The target was an archaeal polyketide cyclase.

Target sequence: MVNVFNLTMIEKTFEIRARPEKIWSIIADRQGIPKLQPNILEVEVDPPGLASVGQKFTFTYRIWGREVKVFGEHVEVIPHRMLKSKQLPQGMFKGFEDTMKLEGFDHLTRVTTMG

Starting nanobody, numbered sequentially along the chain: QVQLVESGGGLVQAGGSLRLSCAVSGRIFSNPILGWFRQAPGKEREFVATIVEFLGMTLYADSVKGRFTISRDTAKNMVFLQMNSLKIEDTALYYCAVELPRNPLLNSVTGEPDYWGQGTQVTVSS

Here is the predicted structure of the unmutated complex.
Amino acid sequence: MVNVFNLTMIEKTFEIRARPEKIWSIIADRQGIPKLQPNILEVEVDPPGLASVGQKFTFTYRIWGREVKVFGEHVEVIPHRMLKSKQLPQGMFKGFEDTMKLEGFDHLTRVTTMG
Amino acid sequence: QVQLVESGGGLVQAGGSLRLSCAVSGRIFSNPILGWFRQAPGKEREFVATIVEFLGMTLYADSVKGRFTISRDTAKNMVFLQMNSLKIEDTALYYCAVELPRNPLLNSVTGEPDYWGQGTQVTVSS
Repeated sequence: MVNVFNLTMIEKTFEIRARPEKIWSIIADRQGIPKLQPNILEVEVDPPGLASVGQKFTFTYRIWGREVKVFGEHVEVIPHRMLKSKQLPQGMFKGFEDTMKLEGFDHLTRVTTMG
Repeated sequence: QVQLVESGGGLVQAGGSLRLSCAVSGRIFSNPILGWFRQAPGKEREFVATIVEFLGMTLYADSVKGRFTISRDTAKNMVFLQMNSLKIEDTALYYCAVELPRNPLLNSVTGEPDYWGQGTQVTVSS
């Protein structure tokens, strides 16, 4: 069922040749992300450490010559399986929720993102 | 490959309005950054407005905030710039620009456009 005013949930699926545990070690370590993405200048988390339910985060992006801060919170965390987060409203930005799911089989992990 | 074709430019009196369109073609399989830059004669290209899909946000240069509105029709693969209360200083060649994330896991971008249109001229007269 879709909400009439928030009608689009975009679902994307792709596969990575790695185990879910390895992929998790990358995505759950939010403060490590700037080492992987130069346009993300800084990530702050509270409490420190790997993604956990209720952990708040601030990402600082550089996009097309502008610095942008994004605030959010992890709302559901199932290690090696699922990370659900929400981005908080700020100014005219209404915020939204996204989900990443990991499914391992054979030598691959299927990653599904919904947002 | 992504191709961008701008349209809707023209001559308009100060205080008037104009709507630019950008047709985006090619394979879009990620959460793009879409937007507009402009370049006046003898000046450097400057940022105008952008939609950052993976953040669900729009951003505007201070000089156009409140007067310009960026929007997108995802089904038609179009990006628009509604320009109201135009000033002589808005005279420029307006470029559509797109950046595609390299890594869908993290929505990795460089923070610089990958693709540019050829531009559409906007001339604001007194």

All structures and binding changes described here were computed, and none was measured at the bench.

The first variant changed binder Ile33 to Gly and Gly56 to Asn. Ile33 had rested against target Ile63 and Trp64, while Gly56 grazed target Phe93 and Phe96. On a quick pass, the pair seemed to hurt predicted binding, and the starting design remained the running best. Asn56 reached target Phe96, but Gly33 hardly met Trp64, and removing that hydrophobic cover probably outweighed the gain.

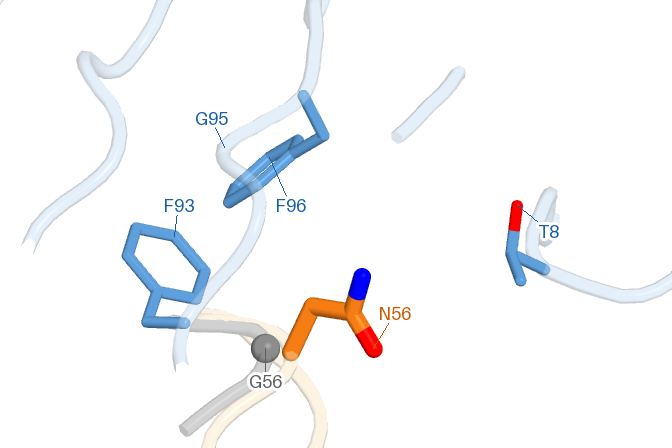
Binder Gly56 to Asn near target Phe93 and Phe96, with the old side chain gray, the new one orange and target residues blue. Dashes in these pictures mark polar contacts in a single prediction; the text counts only contacts that most of the models share.

At the same binder positions, Ile33 went to Val and Gly56 to Arg. Following these edits, the nanobody was predicted to bind more tightly and became the running best. Val33 kept target Trp64, though not Ile63, and Arg56 lay against target Phe96. Arginine suits aromatic surfaces, but neither edit was tested alone.

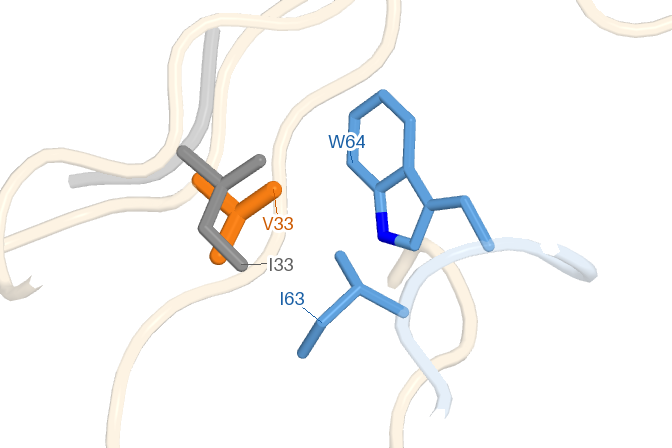
Binder Ile33 to Val beside target Ile63 and Trp64.

Binder Phe29 to Asp and Glu53 to Arg replaced residues with no lasting hold on the target. The short version: likely better binding, so both were carried forward. Asp29 stayed clear, whereas Arg53 touched target Ile10 and hydrogen-bonded to the backbone of target Thr8 and Gly115. Binder Arg56 also gained a salt bridge to target Asp98. These polar links plausibly explained the gain.

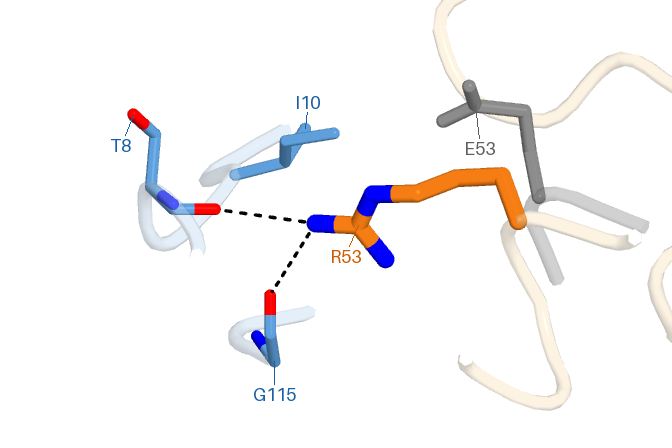
Binder Glu53 to Arg with target Thr8, Ile10 and Gly115.

Next came binder Val33 to Leu and Thr110 to Asn. Val33 had contacted target Trp64, and Thr110 had skimmed target Pro38 and Asn39. As modeled, the edits appeared to leave binding about the same, and the running best stood. Leu33 still met Trp64 and Asn110 stayed peripheral, suggesting that position 33 tolerated either branched hydrophobic residue.

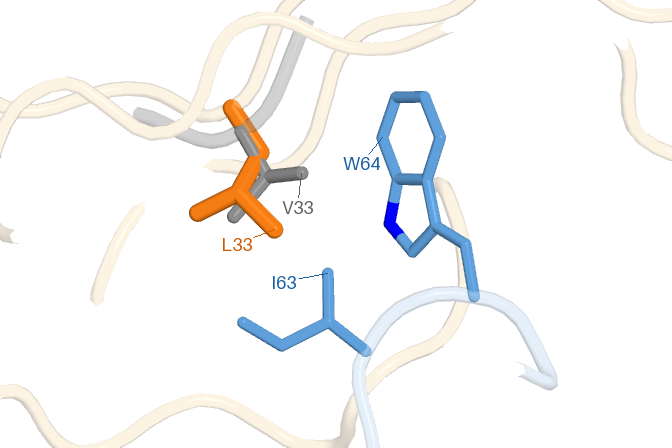
Binder Val33 to Leu beside target Ile63 and Trp64.

Another variant combined binder Val33 to Trp, Met57 to Phe, Ala97 to Val and Pro113 to Met. Met57 had touched target Val68, and the others bordered target Trp64. The set was predicted to be strongly detrimental to binding and was dropped. Trp33 met target Ile63 instead of Trp64, and Phe57 added target Gln90. Val97 and Met113 kept Trp64, but backbone hydrogen bonds from binder Tyr60 to target Arg66 and binder Gly111 to Trp64 disappeared. Extra bulk may have crowded the site.

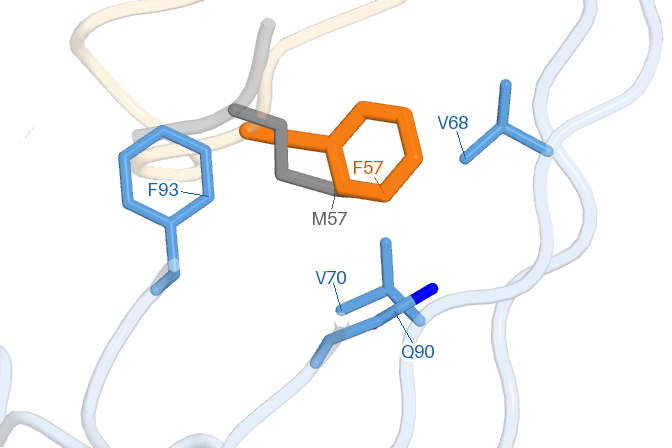
Binder Met57 to Phe among target Val68, Val70, Gln90 and Phe93.

Binder Leu55, which sat against target Tyr61 and Val70, went to His, and Thr58, which brushed target Phe93, went to Leu. Relative to the running best, predicted binding deteriorated, so neither was kept. His55 hydrogen-bonded to target Tyr61 and Gln87, and Leu58 reached target Val4 and Phe5. Those gains apparently did not repay the lost Val70 contact and Arg56 salt bridge.

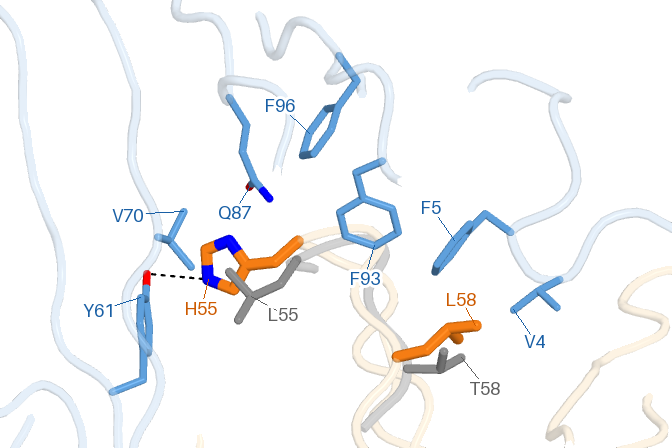
Binder Leu55 to His and Thr58 to Leu with target Val4, Phe5, Tyr61, Val70 and Gln87.

Binder Ser30 to Thr was paired with Arg56 to Asn. Ser30 had touched target Ile10, and Arg56 had engaged target Leu7, Phe96, Asp98 and Gly115. A quick pass suggested weaker predicted binding, and the pair was set aside. Thr30 lost contact, while Asn56 hydrogen-bonded to target Asn6 and met Phe93 and Phe96. Short and neutral, it could not supply the salt bridge, which may have mattered.

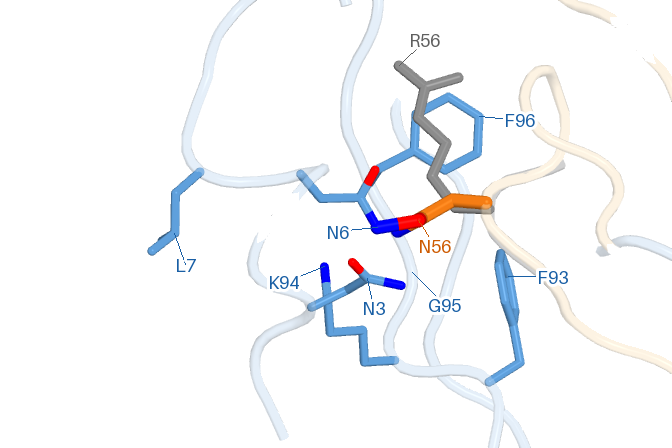
Binder Arg56 to Asn near target Asn6, Leu7, Phe93 and Phe96.

The next edits were binder Leu55 to Gln, Arg56 to Lys, Thr58 to Val and Ala97 to Met, at positions facing target Tyr61, Phe96, Phe93 and Trp64, respectively. With them, the nanobody was expected to bind far less tightly, and the running best held. The pose moved, Gln55 left Tyr61, and Val58 remained marginal. Met97 kept Trp64, but Lys56 retained only Phe96, so preserving the charge was apparently insufficient in this combination.

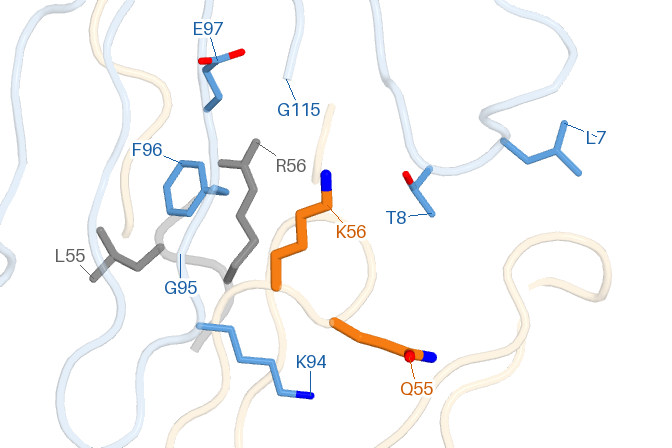
Binder Arg56 to Lys and Leu55 to Gln near target Leu7, Lys94, Phe96 and Gly115.

Binder Ser30, Gly111 and Pro113 each went to Tyr, and Arg53 went to Leu. Ser30 and Arg53 had touched target Ile10, while Gly111 and Pro113 had held target Trp64. In short, much worse binding was likely, and the variant was discarded. The nanobody shifted, none of the new residues stayed in contact, and binder Glu99 lost its hydrogen bond to Trp64. The large rings may have distorted CDR3.

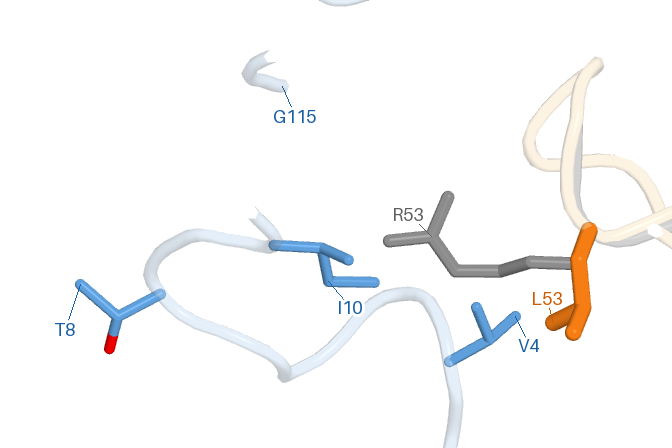
Binder Arg53 to Leu near target Thr8, Ile10 and Gly115.

Binder Leu55 to Phe and Arg56 to Tyr put aromatic rings at the positions meeting target Tyr61 and Phe96. In the model, this appeared to impair binding severely, and neither edit was retained. Phe55 preserved leucine's contacts, and Tyr56 lay among target Phe5, Phe93 and Phe96. However, the Asp98 salt bridge was gone and binder Phe54 left Tyr61. These losses may have contributed, though the contacts did not explain so large a drop.

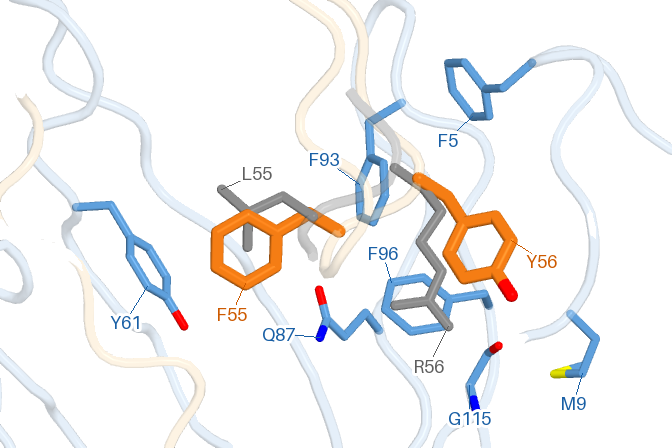
Binder Arg56 to Tyr and Leu55 to Phe with target Phe5, Tyr61, Phe93 and Phe96.

Binder Arg53 to Glu came with Met57 to Arg, Asn103 to Asp and Pro104 to Arg. Arg53 had bonded to the target backbone, Met57 touched target Val68, Pro104 touched target Phe14, and Asn103 had no partner. The combination was predicted to benefit binding and became the running best. Arg57 hydrogen-bonded to target Gln87 and Gln90 and leaned on Phe93, while Arg104 kept Phe14. Glu53 and Asp103 made no lasting contact, and Arg56 gave up its salt bridge, so the earlier polar links were dispensable here. Arg57's reach to the glutamines was a plausible contributor, though it was not isolated.

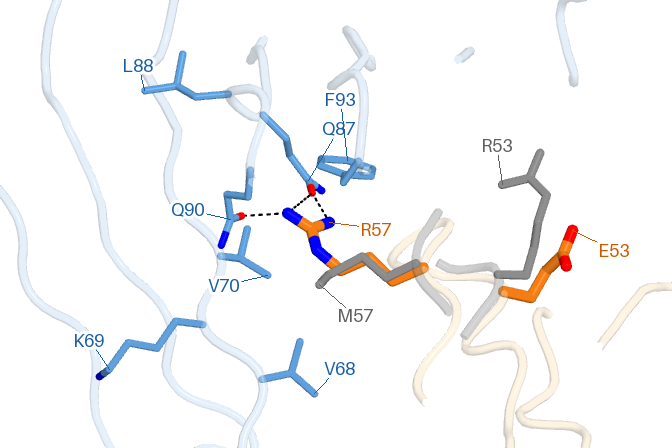
Binder Met57 to Arg and Arg53 to Glu with target Val68, Gln87, Gln90 and Phe93.

Binder Arg56, now resting only on target Phe96, went to Val, and Val109, beside target Asn39, went to His. Computed binding fell below that of the running best, which stayed in place. Val56 added target Phe5 and Phe93, and His109 formed a backbone hydrogen bond with Asn39. The loss of binder Ser108's hydrogen bond to target Gln37 may have offset these gains.

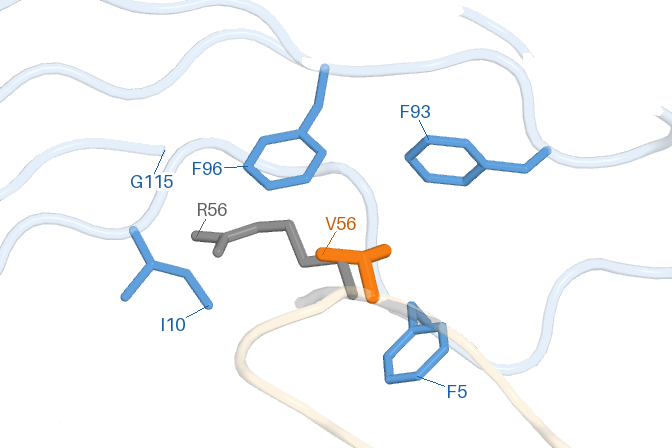
Binder Arg56 to Val near target Phe5, Phe93 and Phe96.

Binder Arg56 to Trp was tried with Glu112 to Leu, where the old residues met target Phe96 and just grazed Trp64, respectively. At first pass, predicted binding suffered badly, and the pair was dropped. Trp56 reached target Leu7, Phe93 and Phe96, and Leu112 stayed marginal. Binder Tyr60 and Asp62 both lost their polar links to target Arg66, suggesting that the nanobody sat less well along that edge.

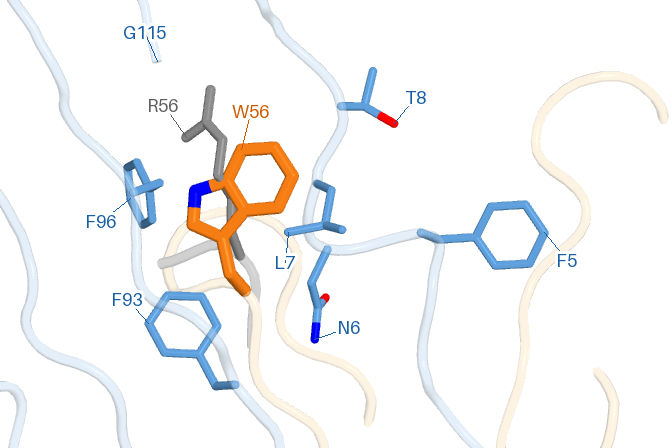
Binder Arg56 to Trp near target Leu7, Phe93 and Phe96.

Binder Asn31 to Lys, Leu105 to Gly, Ser108 to Tyr and Pro113 to Lys came together. Asn31 and Ser108 had hydrogen-bonded to target Lys12 and Gln37, Pro113 touched target Trp64, and Leu105 nestled among target Ile16, Ile23, Ile27 and Met100. The resulting nanobody was expected to bind far less tightly and was not kept. The pose changed, Lys31 met target Ile10, and Lys113 lost contact. Gly105 and Tyr108 made only backbone hydrogen bonds, to Lys12 and Gln37. Emptying leucine's hydrophobic pocket was probably costly.

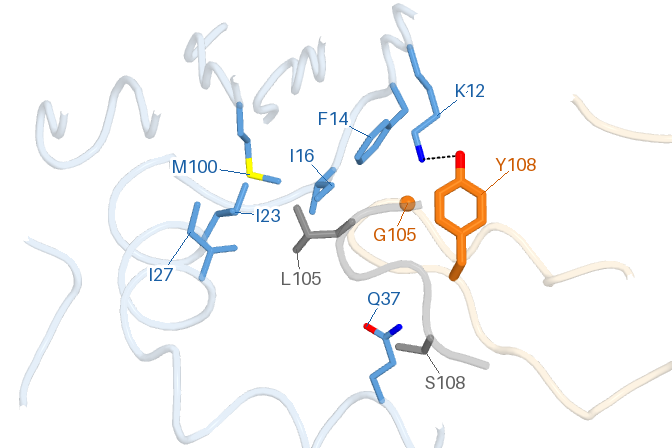
Binder Leu105 to Gly and Ser108 to Tyr with target Lys12, Ile16, Ile23, Ile27, Gln37 and Met100.

A further variant changed binder Arg56 to Gly, Arg57 to Lys, Glu99 to Arg and Gly111 to Leu. Arg56 had met target Phe96, Arg57 had bonded to target Gln87 and Gln90, and Glu99 and Gly111 had bonded to target Trp64. The prediction in brief was much worse binding, leaving the running best unchanged. Gly56 scarcely reached the target, Lys57 met only target Val68, Arg99 merely touched Trp64, and Leu111 lay against target Asn39. Losing the hydrogen bonds at both sites likely drove the decline.

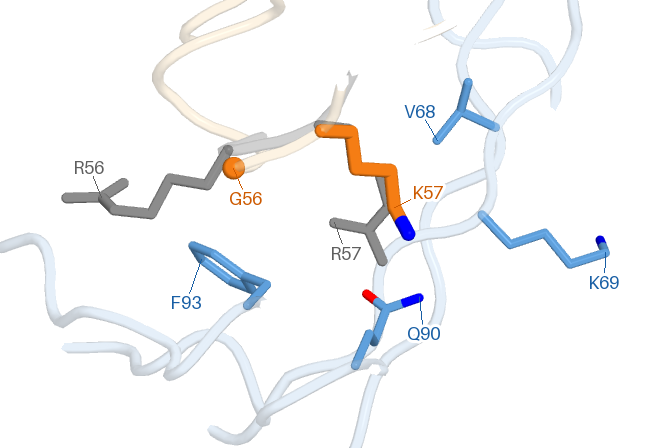
Binder Arg57 to Lys and Arg56 to Gly near target Val68, Gln90 and Phe93, with the old binder overlaid on the new pose.

The overall best was the eleventh variant, predicted to bind far better than the start through a confidently modeled interface. It carried binder Phe29 to Asp, Ile33 to Val, Gly56 to Arg, Met57 to Arg, Asn103 to Asp and Pro104 to Arg.

Final sequence: QVQLVESGGGLVQAGGSLRLSCAVSGRIDSNPVLGWFRQAPGKEREFVATIVEFLRRTLYADSVKGRFTISRDTAKNMVFLQMNSLKIEDTALYYCAVELPRDRLLNSVTGEPDYWGQGTQVTVSS

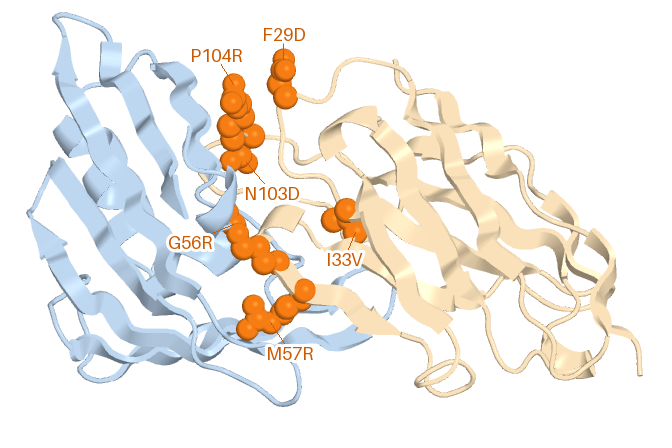
The final complex, with the target pale blue, the binder pale orange and side chains that differ from the start as orange spheres.

Although edits always came in groups, the predictions favored a snug cradle for target Trp64: Val or Leu at binder position 33, binder Phe37, Phe47, Ala97 and Pro113 around it, and hydrogen bonds from binder Glu99 and Gly111. They favored Leu at binder 105 for the aliphatic pocket, Leu at 55 for target Tyr61 and Val70, and Arg at 56 and 57 for target Phe96, Phe93, Gln87 and Gln90. Polar links from binder Tyr60 and Asp62 to target Arg66, and from binder Ser108 to target Gln37, completed the interface. The predictions went against variants that crowded Trp64, stripped the side chain from binder position 33 or 105, or replaced binder Arg56, even when the replacement touched more of the target.